# Shaping a minibinder for Immunity protein 35

The target is Immunity protein 35 of a polymorphic toxin system from Micromonospora.

Target sequence: MDVTQARDTATRLLAAFPPGVPDAVLTGGAEDQGWCWVLQWTTRRAMASGSPDDAPPPGIGPVAVDKATGEAFYLSSVPLPVALDMARAARGR

Starting binder sequence: MIKLTKEELRKIKQESKRDYEEYKKWVKKRIDGDDDIEEAIKFWKDVHKDLQKYIKKIEKENGWNLN

The two are predicted to dock like this:
């Protein structure tokens, strides 16, 4: 799965985000972590406003996309090396 | 492959508890209806499910009881 496909898949995951008024968008390029792509995201509301009331949801971290399966999923907001170690172990990578 | 110190794991646990309480506040400000709020809380728990298992595993392997 290439970076363009990963971005499309992550965008679909973000569009399905159910809590509140989800207007989630990717904020940069995909980071290659070998077995997965990692993609940062925020909400359009947070980008448009400096108000704390418009902040993105706490505890929800970047999106990862598994290169082998194409599965997109959220990482928890722990430090990225820890989040990737957990995700890799859970998926047997 | 990642080796965490006792203090690093304690910080992760504490921050996870804080993030959950802040997330619940975040949800209540933005979502109307108890069923939709419950769904949003379940979403958070699903995202963090593997973290809780990971914390418990490391505590058990090292004989740590962190608060």
């Amino acid at each position: 799965m290439d970076v363009t496909q990963a971005r499309d898949t992550a965008t679909r995951l973000l569009a399905a985000f159910p809590p509140g008024v989800p207007d989630a968008v990717l904020t940069g390029g995909a980071e290659d972590q070998g077995w997965c792509w990692v993609l940062q995201w925020t909400t359009r509301r947070a980008m448009a406003s400096g108000s704390p009331d418009d902040a993105p949801p706490p505890g929800i971290g970047p999106v990862a996309v598994d290169k082998a399966t194409g599965e997109a999923f959220y990482l928890s907001s722990v430090p990225l090396p820890v989040a990737l170690d957990m995700a890799r172990a859970a998926r047997g990578r | 492959m990642i080796k965490l110190t006792k203090e690093e794991l304690r910080k992760i646990k504490q921050e996870s508890k804080r993030d959950y309480e802040e997330y619940k506040k975040w949800v209540k400000k933005r979502i109307d209806g108890d069923d939709d709020i419950e769904e949003a809380i379940k979403f958070w728990k699903d995202v963090h499910k593997d973290l809780q298992k990971y914390i418990k595993k490391i505590e058990k392997e090292n004989g740590w009881n962190l608060n």

All structures and binding effects here are computer predictions, not measurements.

## The first helix and the N-terminal loop

Problem: Is the binder's Asp19→Pro variant expected to gain or lose affinity for the target?

Solution: It is expected to lose a great deal. Asp19, in the first helix, rests against target Gly59 and hydrogen-bonds to target Ser77. With proline, no reliable binding arrangement emerges, plausibly because proline lacks a backbone NH and disrupts the helix. The starting design remains the template, the best design so far, on which each step builds.

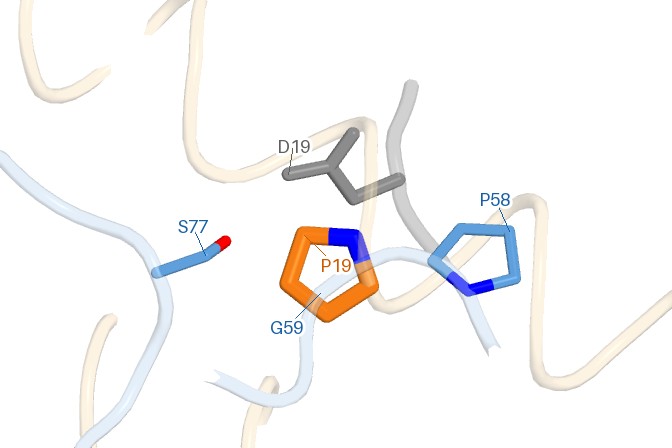
Asp19→Pro overlaid on the template's pose, with the old side chain gray, the new one orange, and target Pro58, Gly59 and Ser77 blue. Each close-up shows one of several predicted models, with close polar atoms joined by dashes; the description keeps to bonds found in a majority of the models.

Problem: Ile2→Leu: keep or toss, binding-wise?

Solution: Either, as predicted binding hardly moves. From the N-terminal loop, Ile2 touches target Pro81 and Asp85. Leucine, similar in size and greasiness, retains both and adds target Val82 without evident benefit. The template keeps Ile2.

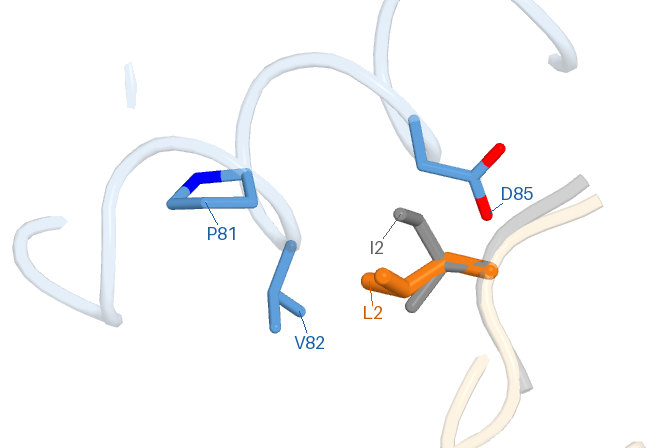
Ile2→Leu beside target Pro81, Val82 and Asp85.

## Where the helices meet target Gly59 and Ser76

Problem: How does His48→Asn rate as a modification to binding?

Solution: Beneficial, by prediction. His48, in the second helix, lies against target Gly59 and Ser76 and hydrogen-bonds to the Gly59 backbone. Asparagine preserves that bond and adds one to Ser76, while binder Asp19 and Tyr23 gain contact with target Pro58. A compact amide seems to fit better than the ring, and Asn48 joins the template.

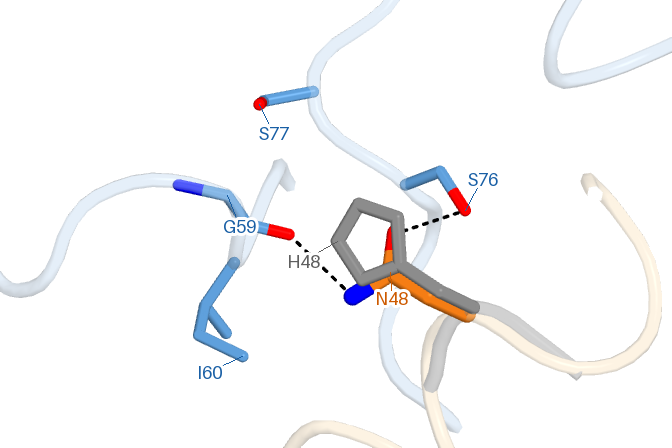
His48→Asn among target Gly59, Ile60, Ser76 and Ser77.

Problem: True or false: Leu51→Ser would boost the binder's predicted affinity.

Solution: False; predicted affinity goes down. Leu51, on the second helix, nestles against target Ser76, Val78 and Met86, whereas serine reaches only Met86. New contacts elsewhere apparently cannot make up for leaving this largely hydrophobic patch underfilled.

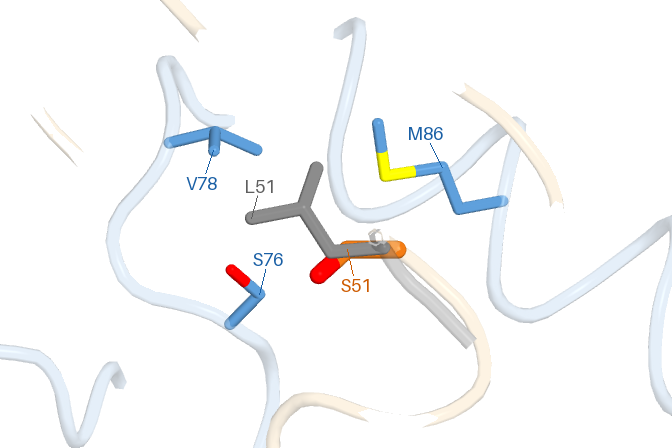
Leu51→Ser facing target Ser76, Val78 and Met86.

Problem: Is Asp19→Gly likely to raise or reduce the predicted affinity?

Solution: It is expected to reduce it. In the current template, Asp19 sits against target Pro58 and Gly59, while glycine only grazes Pro58. Losing the side chain removes contact, and glycine's flexibility may also loosen the helix.

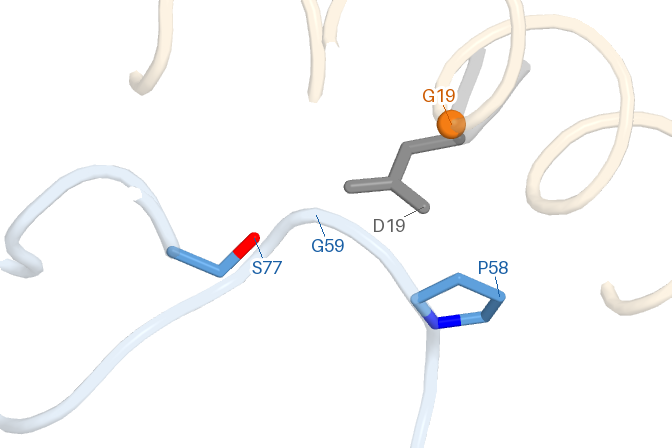
Asp19→Gly near target Pro58, Gly59 and Ser77.

Problem: Leu51→Asp: keep or toss?

Solution: Toss; modelled binding worsens. Aspartate hydrogen-bonds to target Ser76 and still meets target Met86, but loses target Val78. Binder Tyr54 also parts from target Val82. The new bond probably cannot repay the cost of putting a charge among nonpolar neighbours.

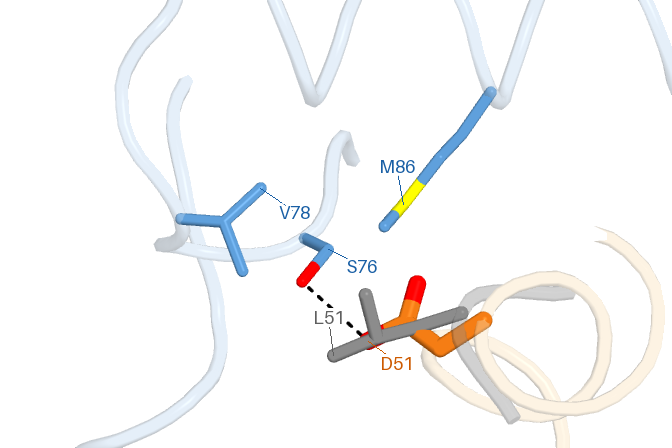
Leu51→Asp with target Ser76, Val78 and Met86.

Problem: How does Val47→Leu rate for binding?

Solution: It is predicted to be harmful. Val47, in the second helix, contacts target Ile60 and Tyr74. Leucine holds only Ile60, and neighbouring binder Asn48 loses its hydrogen bonds to target Gly59 and Ser76. The longer side chain may nudge this part of the helix out of position.

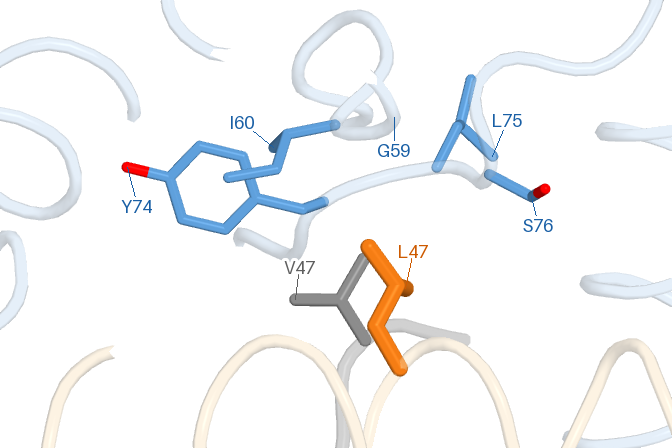
Val47→Leu near target Gly59, Ile60, Tyr74 and Ser76.

## Along the second helix

Problem: True or false: Tyr54→Met would boost modelled affinity for the target.

Solution: True, computed affinity goes up. Tyr54 lies against target Val82, Asp85 and Met86 and hydrogen-bonds to Asp85. Methionine retains just the hydrophobic partners, and Asp85 now bonds to the backbone of binder Ile2. A flexible nonpolar chain may suit this patch while letting the N-terminal loop settle. This step puts Met54 in the template.

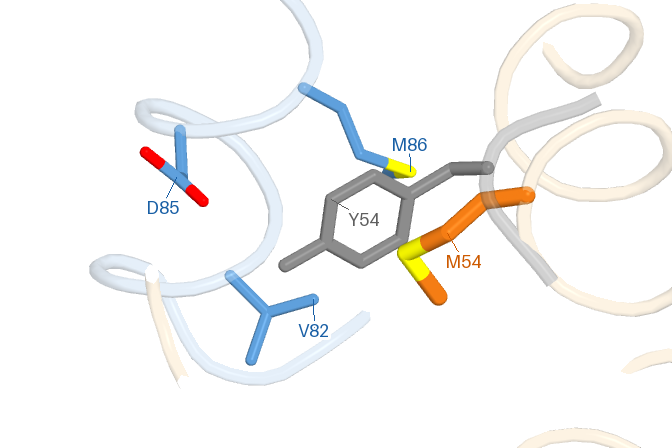
Tyr54→Met beside target Val82, Asp85 and Met86.

Problem: Is the Phe43→Gln variant predicted to gain or lose affinity?

Solution: It is predicted to gain. Phe43 touches target Phe17, Pro18, Ile60 and Tyr74, and glutamine keeps only Phe17. Binder Val47, Asn48 and Leu51 also lose their links to target Ser76.

In exchange, binder Tyr23 reaches target Ile60, and binder Trp26 reaches target Phe17 and Pro18. Removing the bulky ring seems to let the first helix's aromatics take over that surface. Gln43 is carried forward.

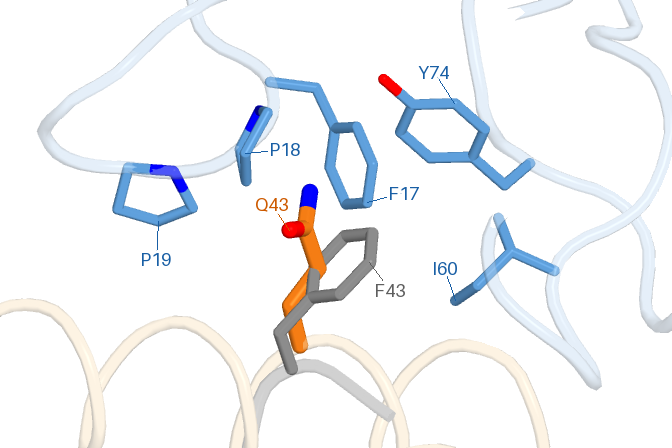
Phe43→Gln among target Phe17, Pro18, Pro19, Ile60 and Tyr74.

Problem: Asp50→Phe: keep or toss, as far as binding goes?

Solution: Toss; binding is predicted to weaken. Asp50 merely brushes target Met86 and Ala90, while phenylalanine presses against both and against target Ala87. However, binder Ile2 shifts to new partners and loses its backbone bond to target Asp85, and binder Tyr23 loses target Pro57. The local gain may come at the expense of the wider fit.

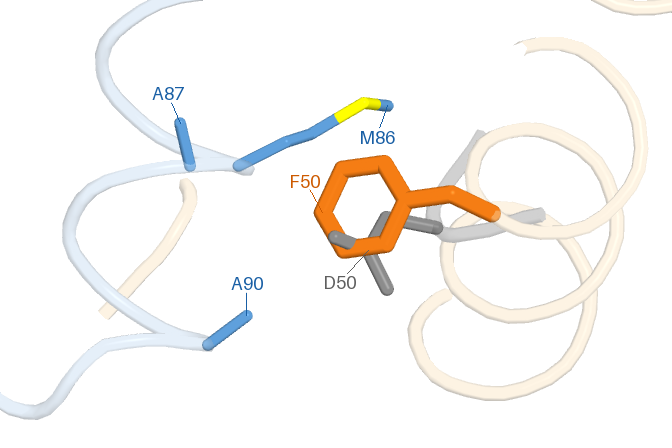
Asp50→Phe next to target Met86, Ala87 and Ala90.

Problem: How does Asn48→Leu rate as a substitution?

Solution: It is expected to be very harmful to binding. Asn48 hydrogen-bonds to the backbone of target Gly59. Leucine contacts target Gly59 and Ile60, but its side chain cannot form that bond, and binder Tyr23 and Trp26 both shed contacts. Histidine and asparagine each supply the bond, which suggests that the target backbone needs a polar partner here.

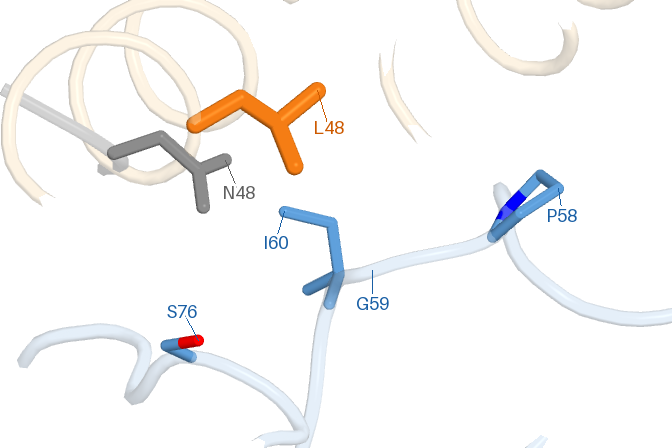
Asn48→Leu near target Pro58, Gly59, Ile60 and Ser76.

## The target's proline-rich loop and the surface around its Asp85

Problem: True or false: Tyr23→Asn would strengthen modelled binding.

Solution: False; predicted affinity falls sharply. Tyr23, on the first helix, spreads across target Pro57, Pro58 and Ile60. Asparagine trades this for a hydrogen bond to the Pro58 backbone, and binder Trp26 loses target Phe17 and Pro18. Aromatic rings stack well on prolines, and a small amide appears to be a poor replacement.

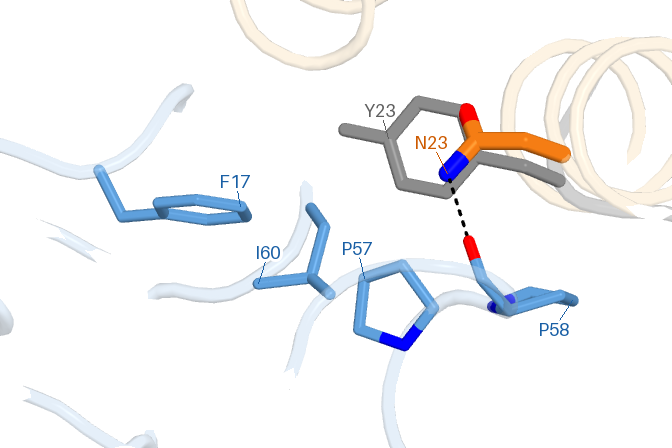
Tyr23→Asn with target Phe17, Pro57, Pro58 and Ile60.

Problem: Is the Met1→Gly variant predicted to gain or lose affinity?

Solution: Likely neither; affinity is expected to hold. At the binder's N-terminal tip, either residue only skims target Asp85, so there seems little to lose. Binder Val47 and Asn48 regain hydrogen bonds to target Ser76 with no clear payoff. This step leaves the template unchanged.

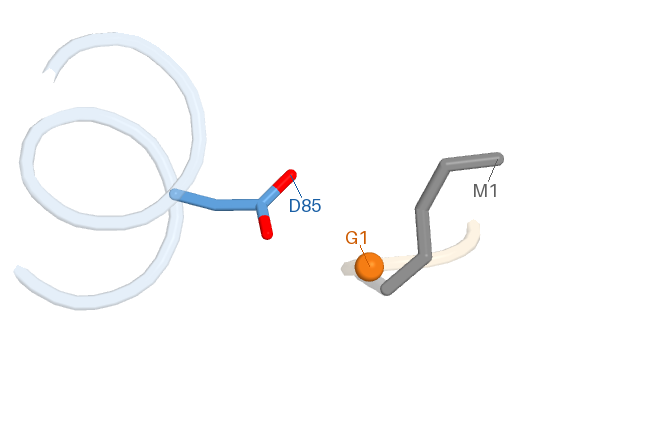
Met1→Gly beside target Asp85.

Problem: Trp26→Phe: keep or toss?

Solution: Toss; computed binding is far worse. From the first helix, Trp26 bridges two target loops, touching Phe17 and Pro18 in one and Pro56, Pro57 and Pro58 in the other. It also hydrogen-bonds to the backbone of target Ala55. Phenylalanine meets only target Val21, Pro57 and Pro58. Its smaller ring and lack of an NH donor probably both matter.

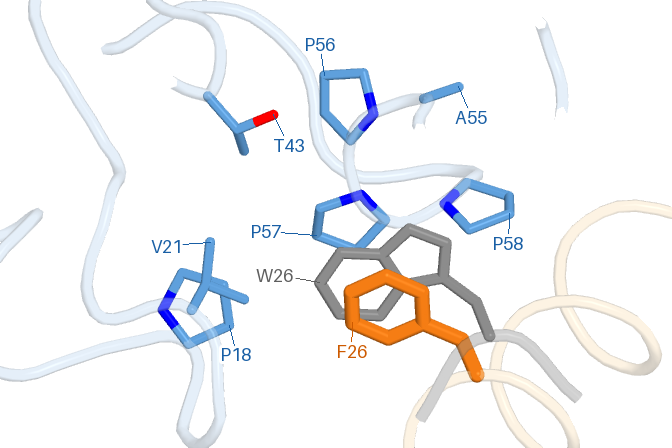
Trp26→Phe among target Pro18, Val21, Ala55, Pro56, Pro57 and Pro58.

Problem: How does Leu51→Trp rate as a modification to binding?

Solution: Strongly harmful, by prediction. Tryptophan keeps leucine's contacts with target Val78 and Met86 and adds target Val82. Yet binder Ile2 loses its bond to target Asp85, and binder Trp26 loses target Phe17 and Pro18. The large ring may act as a wedge. Taken with serine and aspartate, this points to a site suited to a medium-sized nonpolar residue.

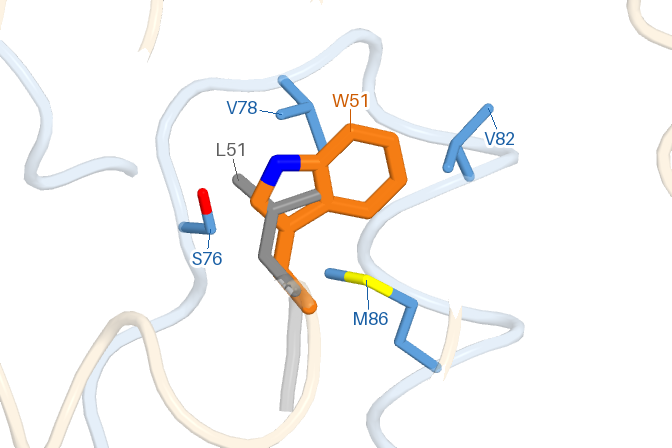
Leu51→Trp facing target Ser76, Val78, Val82 and Met86.

Problem: True or false: Trp44→Phe would boost the binder's computed affinity.

Solution: False; modelled affinity stays about level. Trp44, on the second helix, touches target Ile60 and hydrogen-bonds to the backbone of target Pro58. Phenylalanine gives up the bond but lies against target Gly59 and Ile60. Binder Glu22 and Tyr23 lose Pro58, while binder Val47 and Asn48 regain bonds to target Ser76, so the changes may cancel. The template retains Trp44.

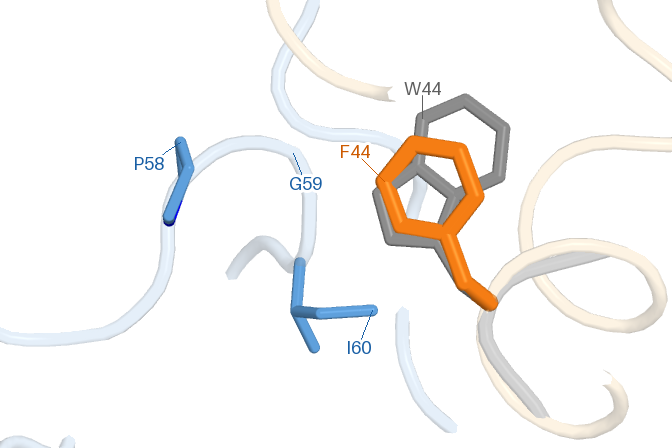
Trp44→Phe near target Pro58, Gly59 and Ile60.

Problem: Is Trp26→Leu likely to raise or reduce the computed affinity?

Solution: It is predicted to reduce it severely. The variant cannot be placed on the target with any certainty, so its contacts are unknown. Leucine offers neither tryptophan's broad face for the target's prolines nor its hydrogen bond to target Ala55, which may leave the binder without an anchor.

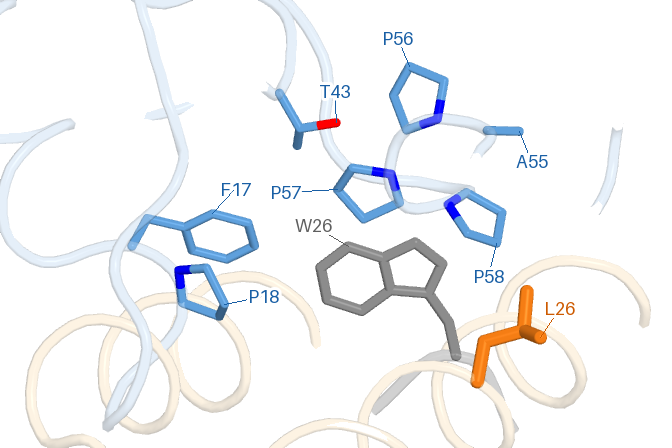
Trp26→Leu overlaid on the template's pose, with target Phe17, Pro18, Ala55, Pro56, Pro57 and Pro58.

## The interface as a whole

The best design carries His48→Asn, Tyr54→Met and Phe43→Gln. It is predicted to bind far better than the starting design, with a confidently modelled interface.

Final binder sequence: MIKLTKEELRKIKQESKRDYEEYKKWVKKRIDGDDDIEEAIKQWKDVNKDLQKMIKKIEKENGWNLN

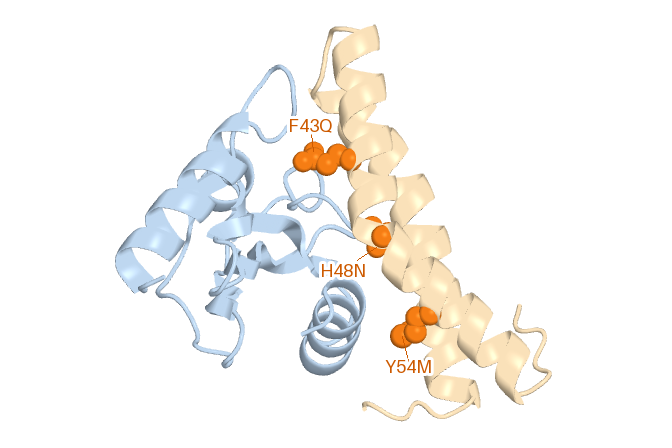
The final complex, with the target pale blue, the binder pale orange, and the substituted side chains Gln43, Asn48 and Met54 as orange spheres.

The predictions favor large aromatics against the target's proline-rich loop: tyrosine at binder position 23 and tryptophan at 26, where it also bonds to the target backbone. Nearby, glutamine is preferred to phenylalanine at binder position 43, apparently because it leaves those rings room. Position 44 accepts either tryptophan or phenylalanine.

Further along the binder's second helix, they favor compact valine at 47, a small polar amide at 48 for the backbone of target Gly59, and medium-sized hydrophobic residues at 51 and 54 to cover target Val78, Val82 and Met86. The substitutions tried at binder positions 1 and 2 make little difference.

In the binder, the predictions argue against proline or glycine at 19, smaller residues at 23 or 26, leucine at 47 or 48, phenylalanine at 50, and a small polar, charged or oversized residue at 51. Extra contact at one position can accompany weaker predicted binding, so each substitution is best judged by what happens across the whole interface.